The target, a DUF2378 family protein from Polyangium: MVTGVRVRVSCGHFVPGKGPRRAMDSKEMLDKRIALATSTDNMLGMVLDGALNHLGQAYGPAKVNAIRTQVMGDKTIRSFFWYPVSSLLKVARRLVDEPSLGLTCDEVMTGCGEHAFSSLLESPVGKMLARFGQGNPQALCANGPYAYTLAVSFGEREYTKTGERSADVVFTRDLFGPAFTVAVYRVAYKLVSNVDAIVTATVANDAGTDFIIHTRW

The starting design, a 63-residue minibinder with three helices: MVTPELIELARIYAKQFVILAKNNGMNPEEVVRDGMKDADKDDPKDREAYILKELMLKFIKEQ

The predicted pose of the binder on its target:
């Protein structure tokens, strides 16, 4: 029954410069997504590389490199090759356990979402994708689900127009989680459509794999 | 060079871009040619993107 699930949703709202912020992700939620991931749950190498480079710059390149080597070995990441999403999730999870850093899961995953697609968006592929959202925030959101299939092999996404300047996207079995995804959409609206969108999430389950992204601009 | 991984990726991309272009009233070949025009075949950093572009164009034409 769909109605009962929505009543139990707890979510974080991101409103720049205003209002309280709620954590959209947690160690427990991330652990559940790591446990759910299978060998067919992959992401494009340039997405993984973008997130790992951000983590290194934010939290120390030597520390992050040591962790990633333990998780996935010391291999060069190839931009157009598939890599397990669990590799990123496990690196993030270990960083949250570093006592000297004092990080939350929400902070780590938000930062990953802000940077994971930077290389893709700047690549020739990203320039091609941007043509479907340039100067048009509604089109950006409508085309987002299709653009996602170019970078990840997991999850489902369904767009709904909710107003002239608003839209929702329902995510099902998304292994990146809601904090990551709010960050992706906020950055995409800014970089592709040149708007400062208000992006929030309504989380529908304990793992944070099922959520609704609400956008307004 | 041209690898099985790039070929499979290009098939996925071509299929998705045809859908995306159709839904937006655009020509998929034109979007790929114009959007990826800066992928330089002679720059090692761009080589995989260039190969991906050419394979996508091939697979789009086959649809």
């Amino acid at each position: 029954m769909v109605t009962g699930v929505r009543v139990r949703v707890s979510c974080g709202h991101f409103v720049p410069g205003k209002g309280p912020r709620r954590a959209m992700d947690s160690k427990e939620m991330l652990d559940k997504r790591i446990a759910l991931a299978t060998s067919t749950d992959n992401m494009l190498g340039m997405v993984l590389d973008g997130a790992l480079n951000h983590l290194g710059q934010a939290y120390g390149p030597a520390k992050v490199n040591a962790i990633r080597t333990q998780v996935m070995g010391d291999k060069t990441i190839r931009s157009f090759f598939w890599y397990p999403v669990s590799s990123l999730l496990k690196v993030a999870r270990r960083l949250v356990d570093e006592p000297s850093l004092g990080l939350t899961c929400d902070e780590v995953m938000t930062g990953c979402g802000e940077h994971a697609f930077s290389s893709l968006l700047e690549s020739p592929v990203g320039k091609m994708l941007a043509r479907f959202g340039q100067g048009n925030p509604q089109a950006l959101c409508a085309n987002g689900p299709y653009a996602y299939t170019l970078a990840v092999s997991f999850g489902e996404r369904e767009y709904t127009k909710t107003g002239e300047r608003s839209a929702d996207v329902v995510f099902t079995r998304d292994l990146f989680g809601p904090a990551f995804t709010v960050a992706v959409y906020r950055v995409a609206y800014k970089l592709v459509s040149n708007v400062d969108a208000i992006v929030t999430a309504t989380v529908a389950n304990d793992a944070g794999t099922d959520f609704i992204i609400h956008t307004r601009w | 060079m041209v690898t099985p991984e790039l070929i499979e990726l290009a098939r996925i991309y071509a299929k998705q871009f045809v859908i995306l272009a159709k839904n937006n009233g655009m020509n998929p070949e034109e979007v790929v040619r114009d959007g990826m025009k800066d992928a330089d075949k002679d720059d090692p950093k761009d080589r995989e993107a260039y190969i991906l572009k050419e394979l996508m164009l091939k697979f789009i034409k086959e649809q």

The target site combines a loop bearing R78, F80 and F81, strand residues L44 and W82, and a helical surface that includes P124, M128, R131, F132, N143, Y146 and L150. Every structure and binding outcome described here is computed, not measured. The starting design is the first lead.

## Candidate 1: L52E

L52E, in helix 3, is predicted to impair binding severely. The leucine rests against target F80, and with glutamate no reliable complex emerges. Burying a charge against an aromatic ring is the likely cost. The change is dropped.

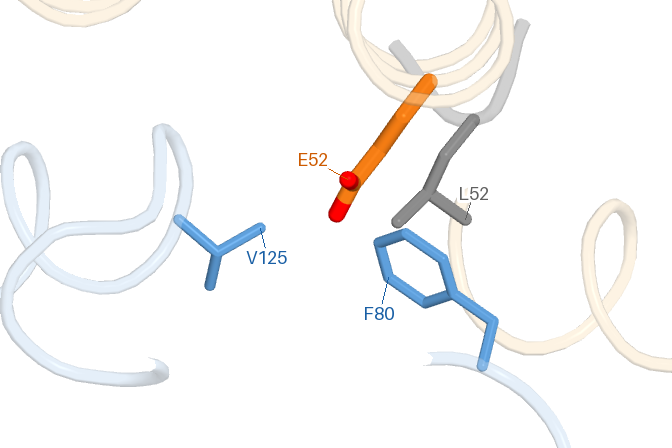
L52E beside target F80 and V125, with the old side chain gray, the new one orange and target residues blue. Dashes in these pictures mark polar contacts in a single prediction; the discussion ignores those that don't recur across predictions.

## Candidate 2: G35R

G35R, in helix 2, is predicted to be neutral and is not kept. Glycine hardly reaches the target, whereas arginine lies along target K127, M128 and R131 and hydrogen-bonds to Q134 and the K127 backbone. Costs may cancel these gains: its charge sits near target R131, binder D34 loses its salt bridge there, and binder Q16 loses its hydrogen bond to target T149.

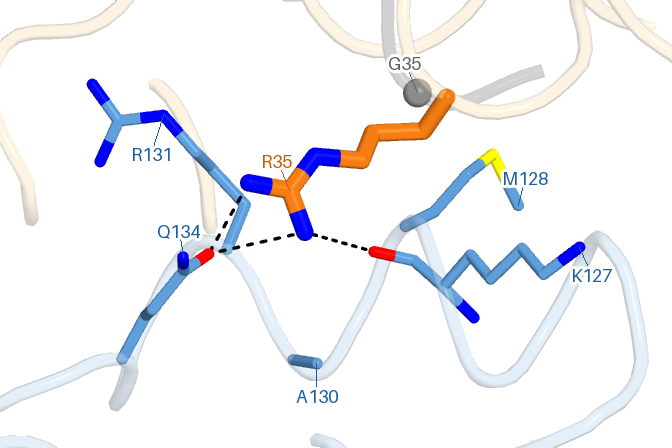
G35R with target K127, M128, R131 and Q134.

## Candidate 3: E5D, L20S, L52V

Together, E5D and L20S in helix 1 and L52V come out far behind in the prediction. Aspartate loses target F81, serine keeps target F132 but loses N143 and Y146, and valine still meets target F80. Shorter side chains probably underfill the interface, though no single change can be blamed.

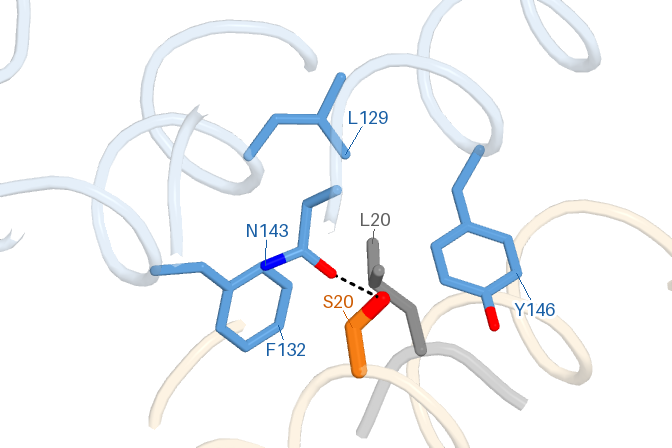
L20S with target L129, F132, N143 and Y146.

## Candidate 4: L20M

L20M outperforms the starting design in silico and becomes the current lead. Methionine retains leucine's contacts with target F132, N143 and Y146 and adds L129. Its longer, flexible chain seems to fit this patch better, although binder Q16 loses its hydrogen bond to target T149.

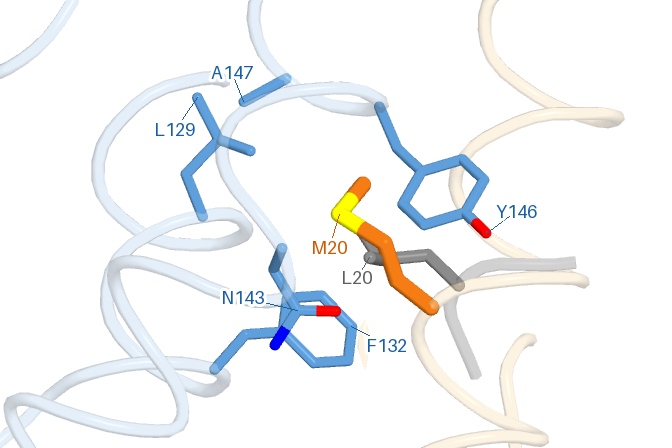
L20M among target L129, F132, N143 and Y146.

## Candidate 5: E48R

The helix 3 charge reversal E48R comes out level in the prediction, so the lead stands. Arginine trades a salt bridge with target R78 for contact with F81 and a hydrogen bond to the F80 backbone. Binder D46 pairs with target R78 instead, perhaps compensating.

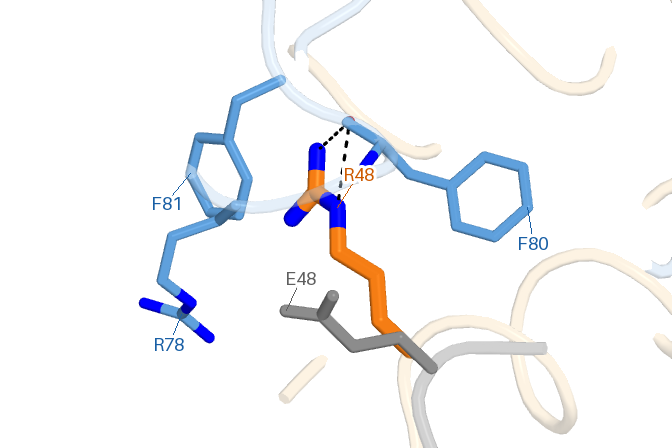
E48R near target R78, F80 and F81.

## Candidate 6: L9K, A21G, L52K

L9K and A21G in helix 1, combined with L52K, are predicted to be strongly deleterious. No dependable complex is modelled. In the lead, L9 contacts target L44, F80 and W82, A21 meets target F132, and L52 meets target F80. Two charges on nonpolar surfaces and a helix-loosening glycine could each contribute.

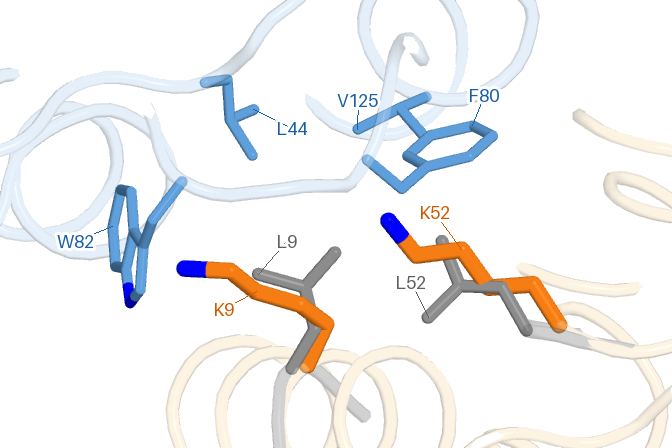
L9K and L52K with target L44, F80, W82 and V125.

## Candidate 7: M26Y

M26Y, in the loop after helix 1, leaves predicted binding about the same and is set aside. Both side chains lean on target F132, so the ring appears to add little.

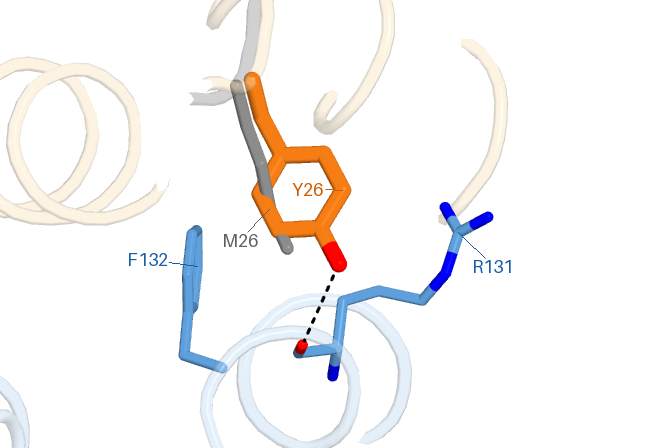
M26Y beside target R131 and F132.

## Candidate 8: L9F, I12L, D46L

L9F and I12L in helix 1, with the loop change D46L, are predicted to improve binding, and all three carry forward. Phenylalanine keeps target L44, F80 and W82 and adds F81, plausibly suiting this aromatic cluster. Binder position 12 stays marginal, while L46 reaches target P124 where aspartate had no stable partner. Binder Q16 also regains its hydrogen bond to target T149. The credit cannot be divided among the changes.

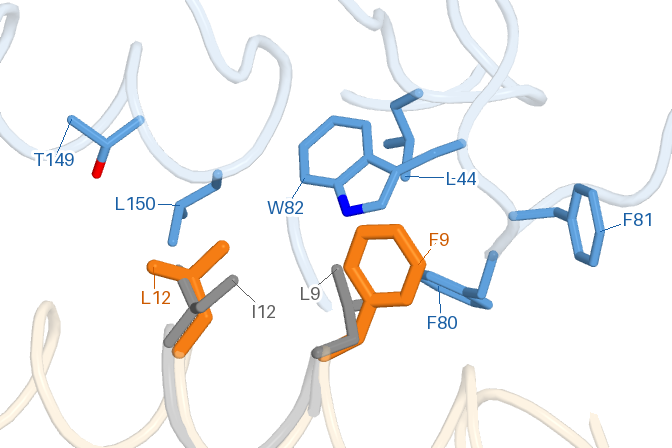
L9F and I12L with target L44, F80, F81, W82, T149 and L150.

## Candidate 9: Y13H, M26W, E48W

Y13H in helix 1, together with M26W and E48W, underperforms the current lead by a wide margin in silico. The binder can no longer be placed with confidence. Its Y13 had spanned target F80, V125 and L150 and hydrogen-bonded to the L150 backbone, which the shorter histidine may not manage. The tryptophans, replacing partners of target F132 and of R78 and F80, could also be responsible.

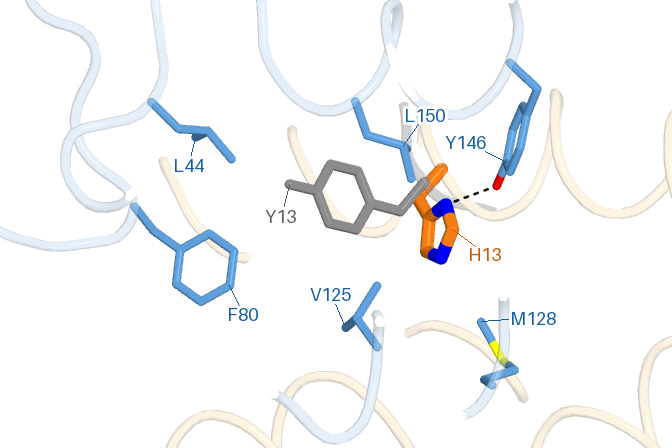
Y13H amid target residues including F80, V125 and L150.

## Candidate 10: D34Y

In helix 2, D34Y is predicted to be neutral and is not adopted. A salt bridge to target R131 gives way to tyrosine packing against the same arginine, apparently an even exchange.

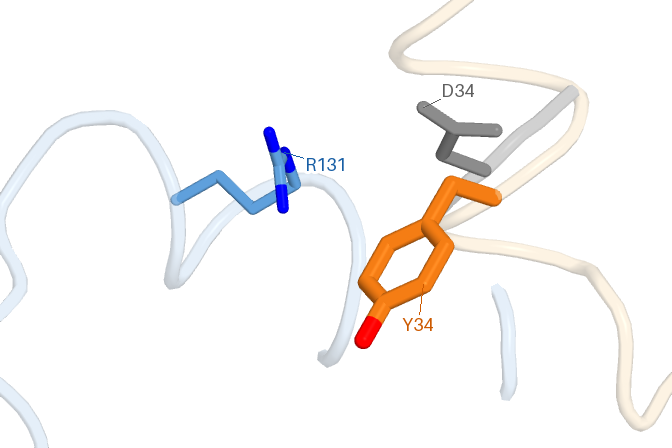
D34Y next to target R131.

## Candidate 11: F17V

F17V, in helix 1, comes out ahead in the prediction and joins the lead. Phenylalanine touches target M128, L129, F132 and L150, but valine touches only M128, so local contacts do not explain the gain. A smaller residue may let the helix settle differently: binder L12 now meets target L150, and binder Q16 hydrogen-bonds to the target Y146 backbone. Binder E5 also replaces E48 as the partner of target R78.

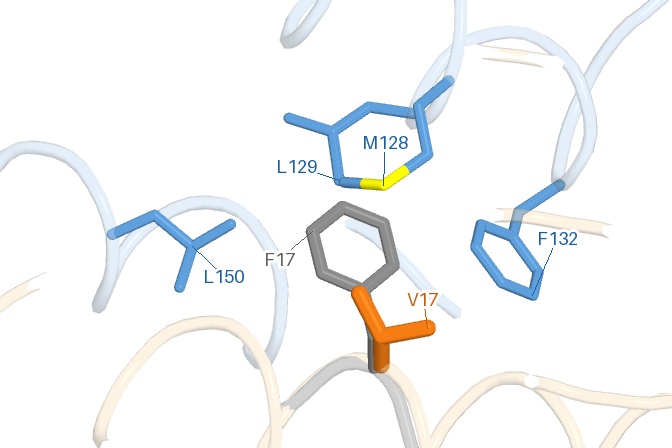
F17V with target M128, L129, F132 and L150.

## Candidate 12: V32A

V32A, in helix 2, ties with the current lead in silico and is not retained. Alanine gives up most of valine's contact with target M128. Small shifts, such as binder M36 reaching target V125, may offset the loss.

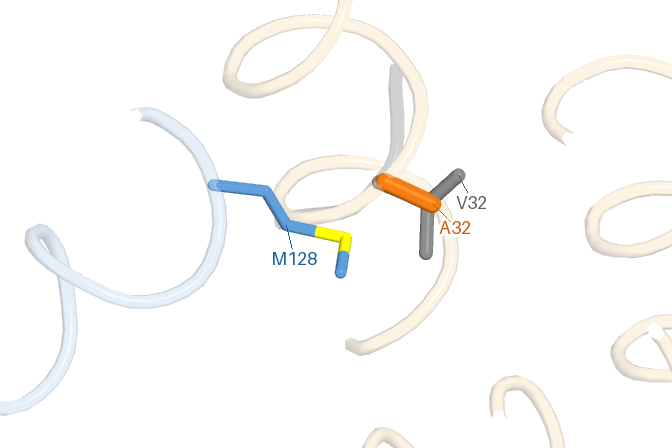
V32A facing target M128.

## Candidate 13: L12F

L12F makes little difference to predicted binding, so leucine stays. The ring adds target T149 to the existing L150 contact, but binder E5 loses its salt bridge and Q16 its bond to the target Y146 backbone. These effects may balance.

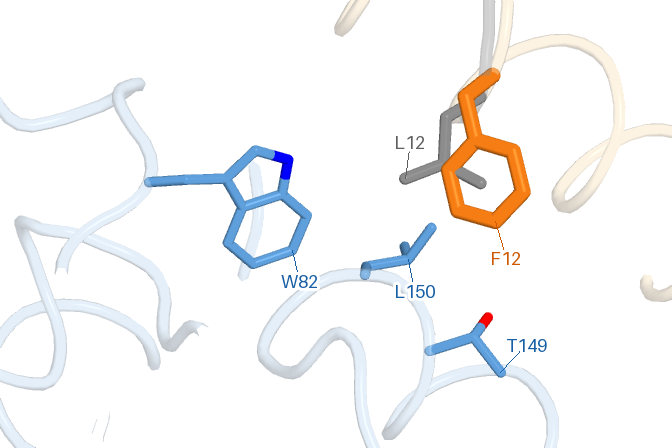
L12F near target W82, T149 and L150.

## Candidate 14: F9R, Q16N, G35A

The combination of F9R, Q16N and G35A is predicted to be deleterious. Arginine keeps target W82 and hydrogen-bonds to the F80 backbone, but loses packing against L44, F80 and F81. Asparagine, in helix 1, keeps the bond to target T149 but not to Y146, and alanine gains contact with target M128. Lost aromatic packing is a plausible cause, though it is not isolated.

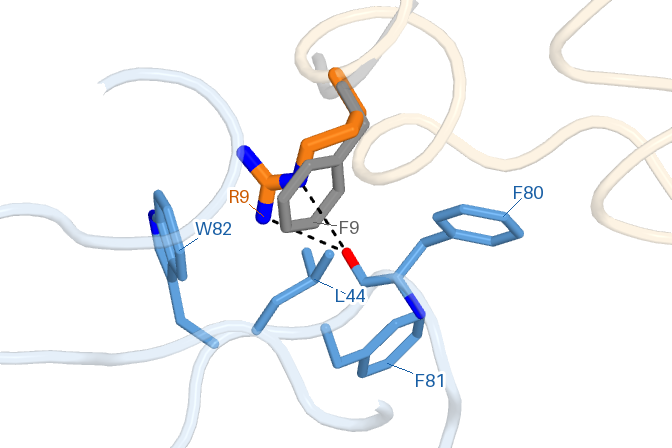
F9R with target L44, F80, F81 and W82.

## Candidate 15: N24S

N24S, late in helix 1, is neutral in the prediction, and the lead is unchanged. Serine preserves the hydrogen bond to target N143 but leaves F132, suggesting that this packing contact is dispensable.

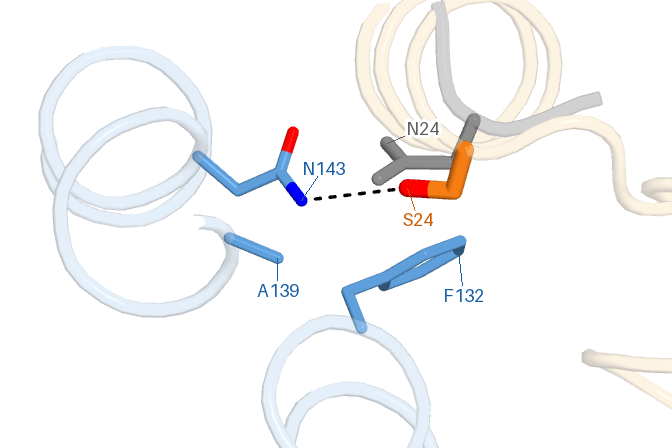
N24S beside target F132, A139 and N143.

## Candidate 16: F9W

F9W performs on a par with the current lead in silico and is not carried forward. Tryptophan covers the same four target residues and adds a hydrogen bond to the F80 backbone, while binder E5 loses target F81. Either ring seems to satisfy this cluster.

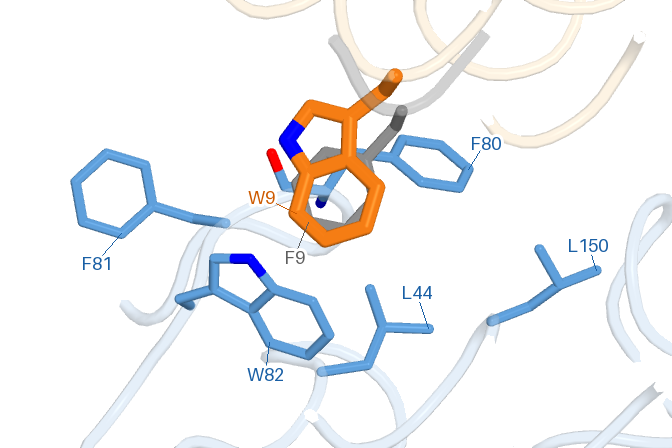
F9W among target L44, F80, F81 and W82.

## Candidate 17: A21V

A21V is predicted to impair binding, so alanine remains. Both residues contact target F132, and the contacts do not explain the drop. The branched valine may crowd the site or suit helix 1 less well.

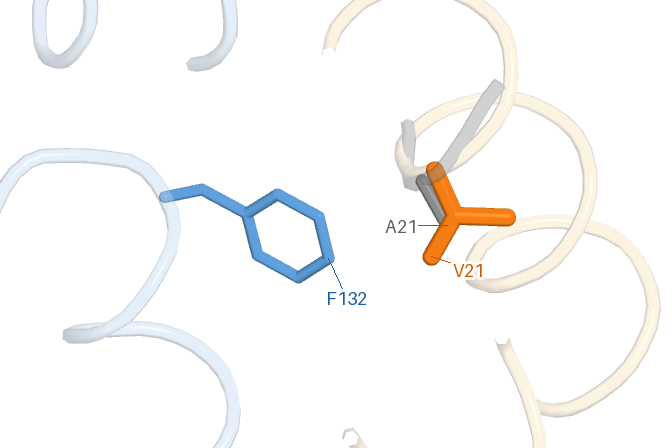
A21V against target F132.

## The best design and the target's preferences

Candidate 11 is the best overall. It carries L9F, I12L, F17V, L20M and D46L, has a confidently modelled interface, and comes out far ahead of the start in the prediction.

Its sequence: MVTPELIEFARLYAKQVVIMAKNNGMNPEEVVRDGMKDADKDDPKLREAYILKELMLKFIKEQ

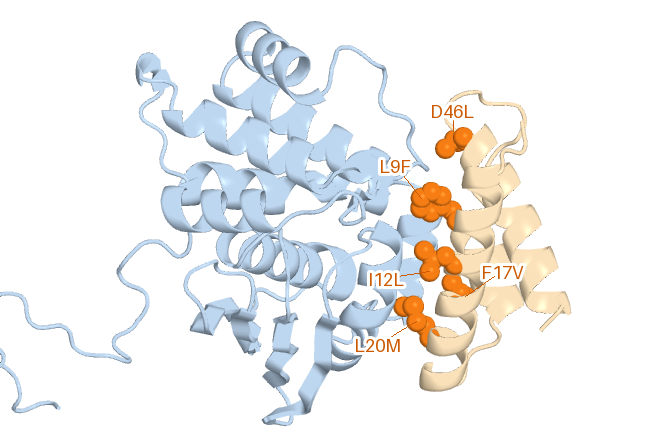
The whole final complex, with the target pale blue, the binder pale orange and side chains that differ from the start as orange spheres.

The predictions favor a largely nonpolar interface carried by binder helix 1. Position 9 suits phenylalanine or tryptophan against target L44, F80, F81 and W82, and position 20 suits methionine between target L129, F132 and Y146. Nearby, smaller does better: valine over phenylalanine at binder position 17, and alanine over valine at 21. Binder Y13 and Q16 supply both packing and hydrogen bonds and look worth keeping, though neither is varied alone. Outside helix 1, the favored design places L52 against target F80 and L46 against target P124.

Binder positions 12, 24, 26, 32, 34, 35 and 48 each tolerate a replacement without predicted gain. The predictions argue against glutamate at 52 and extra bulk at 17 or 21. With less certainty, since the evidence comes from combined changes, they also disfavor positive charge at 9 or 52 and a short polar residue at 20.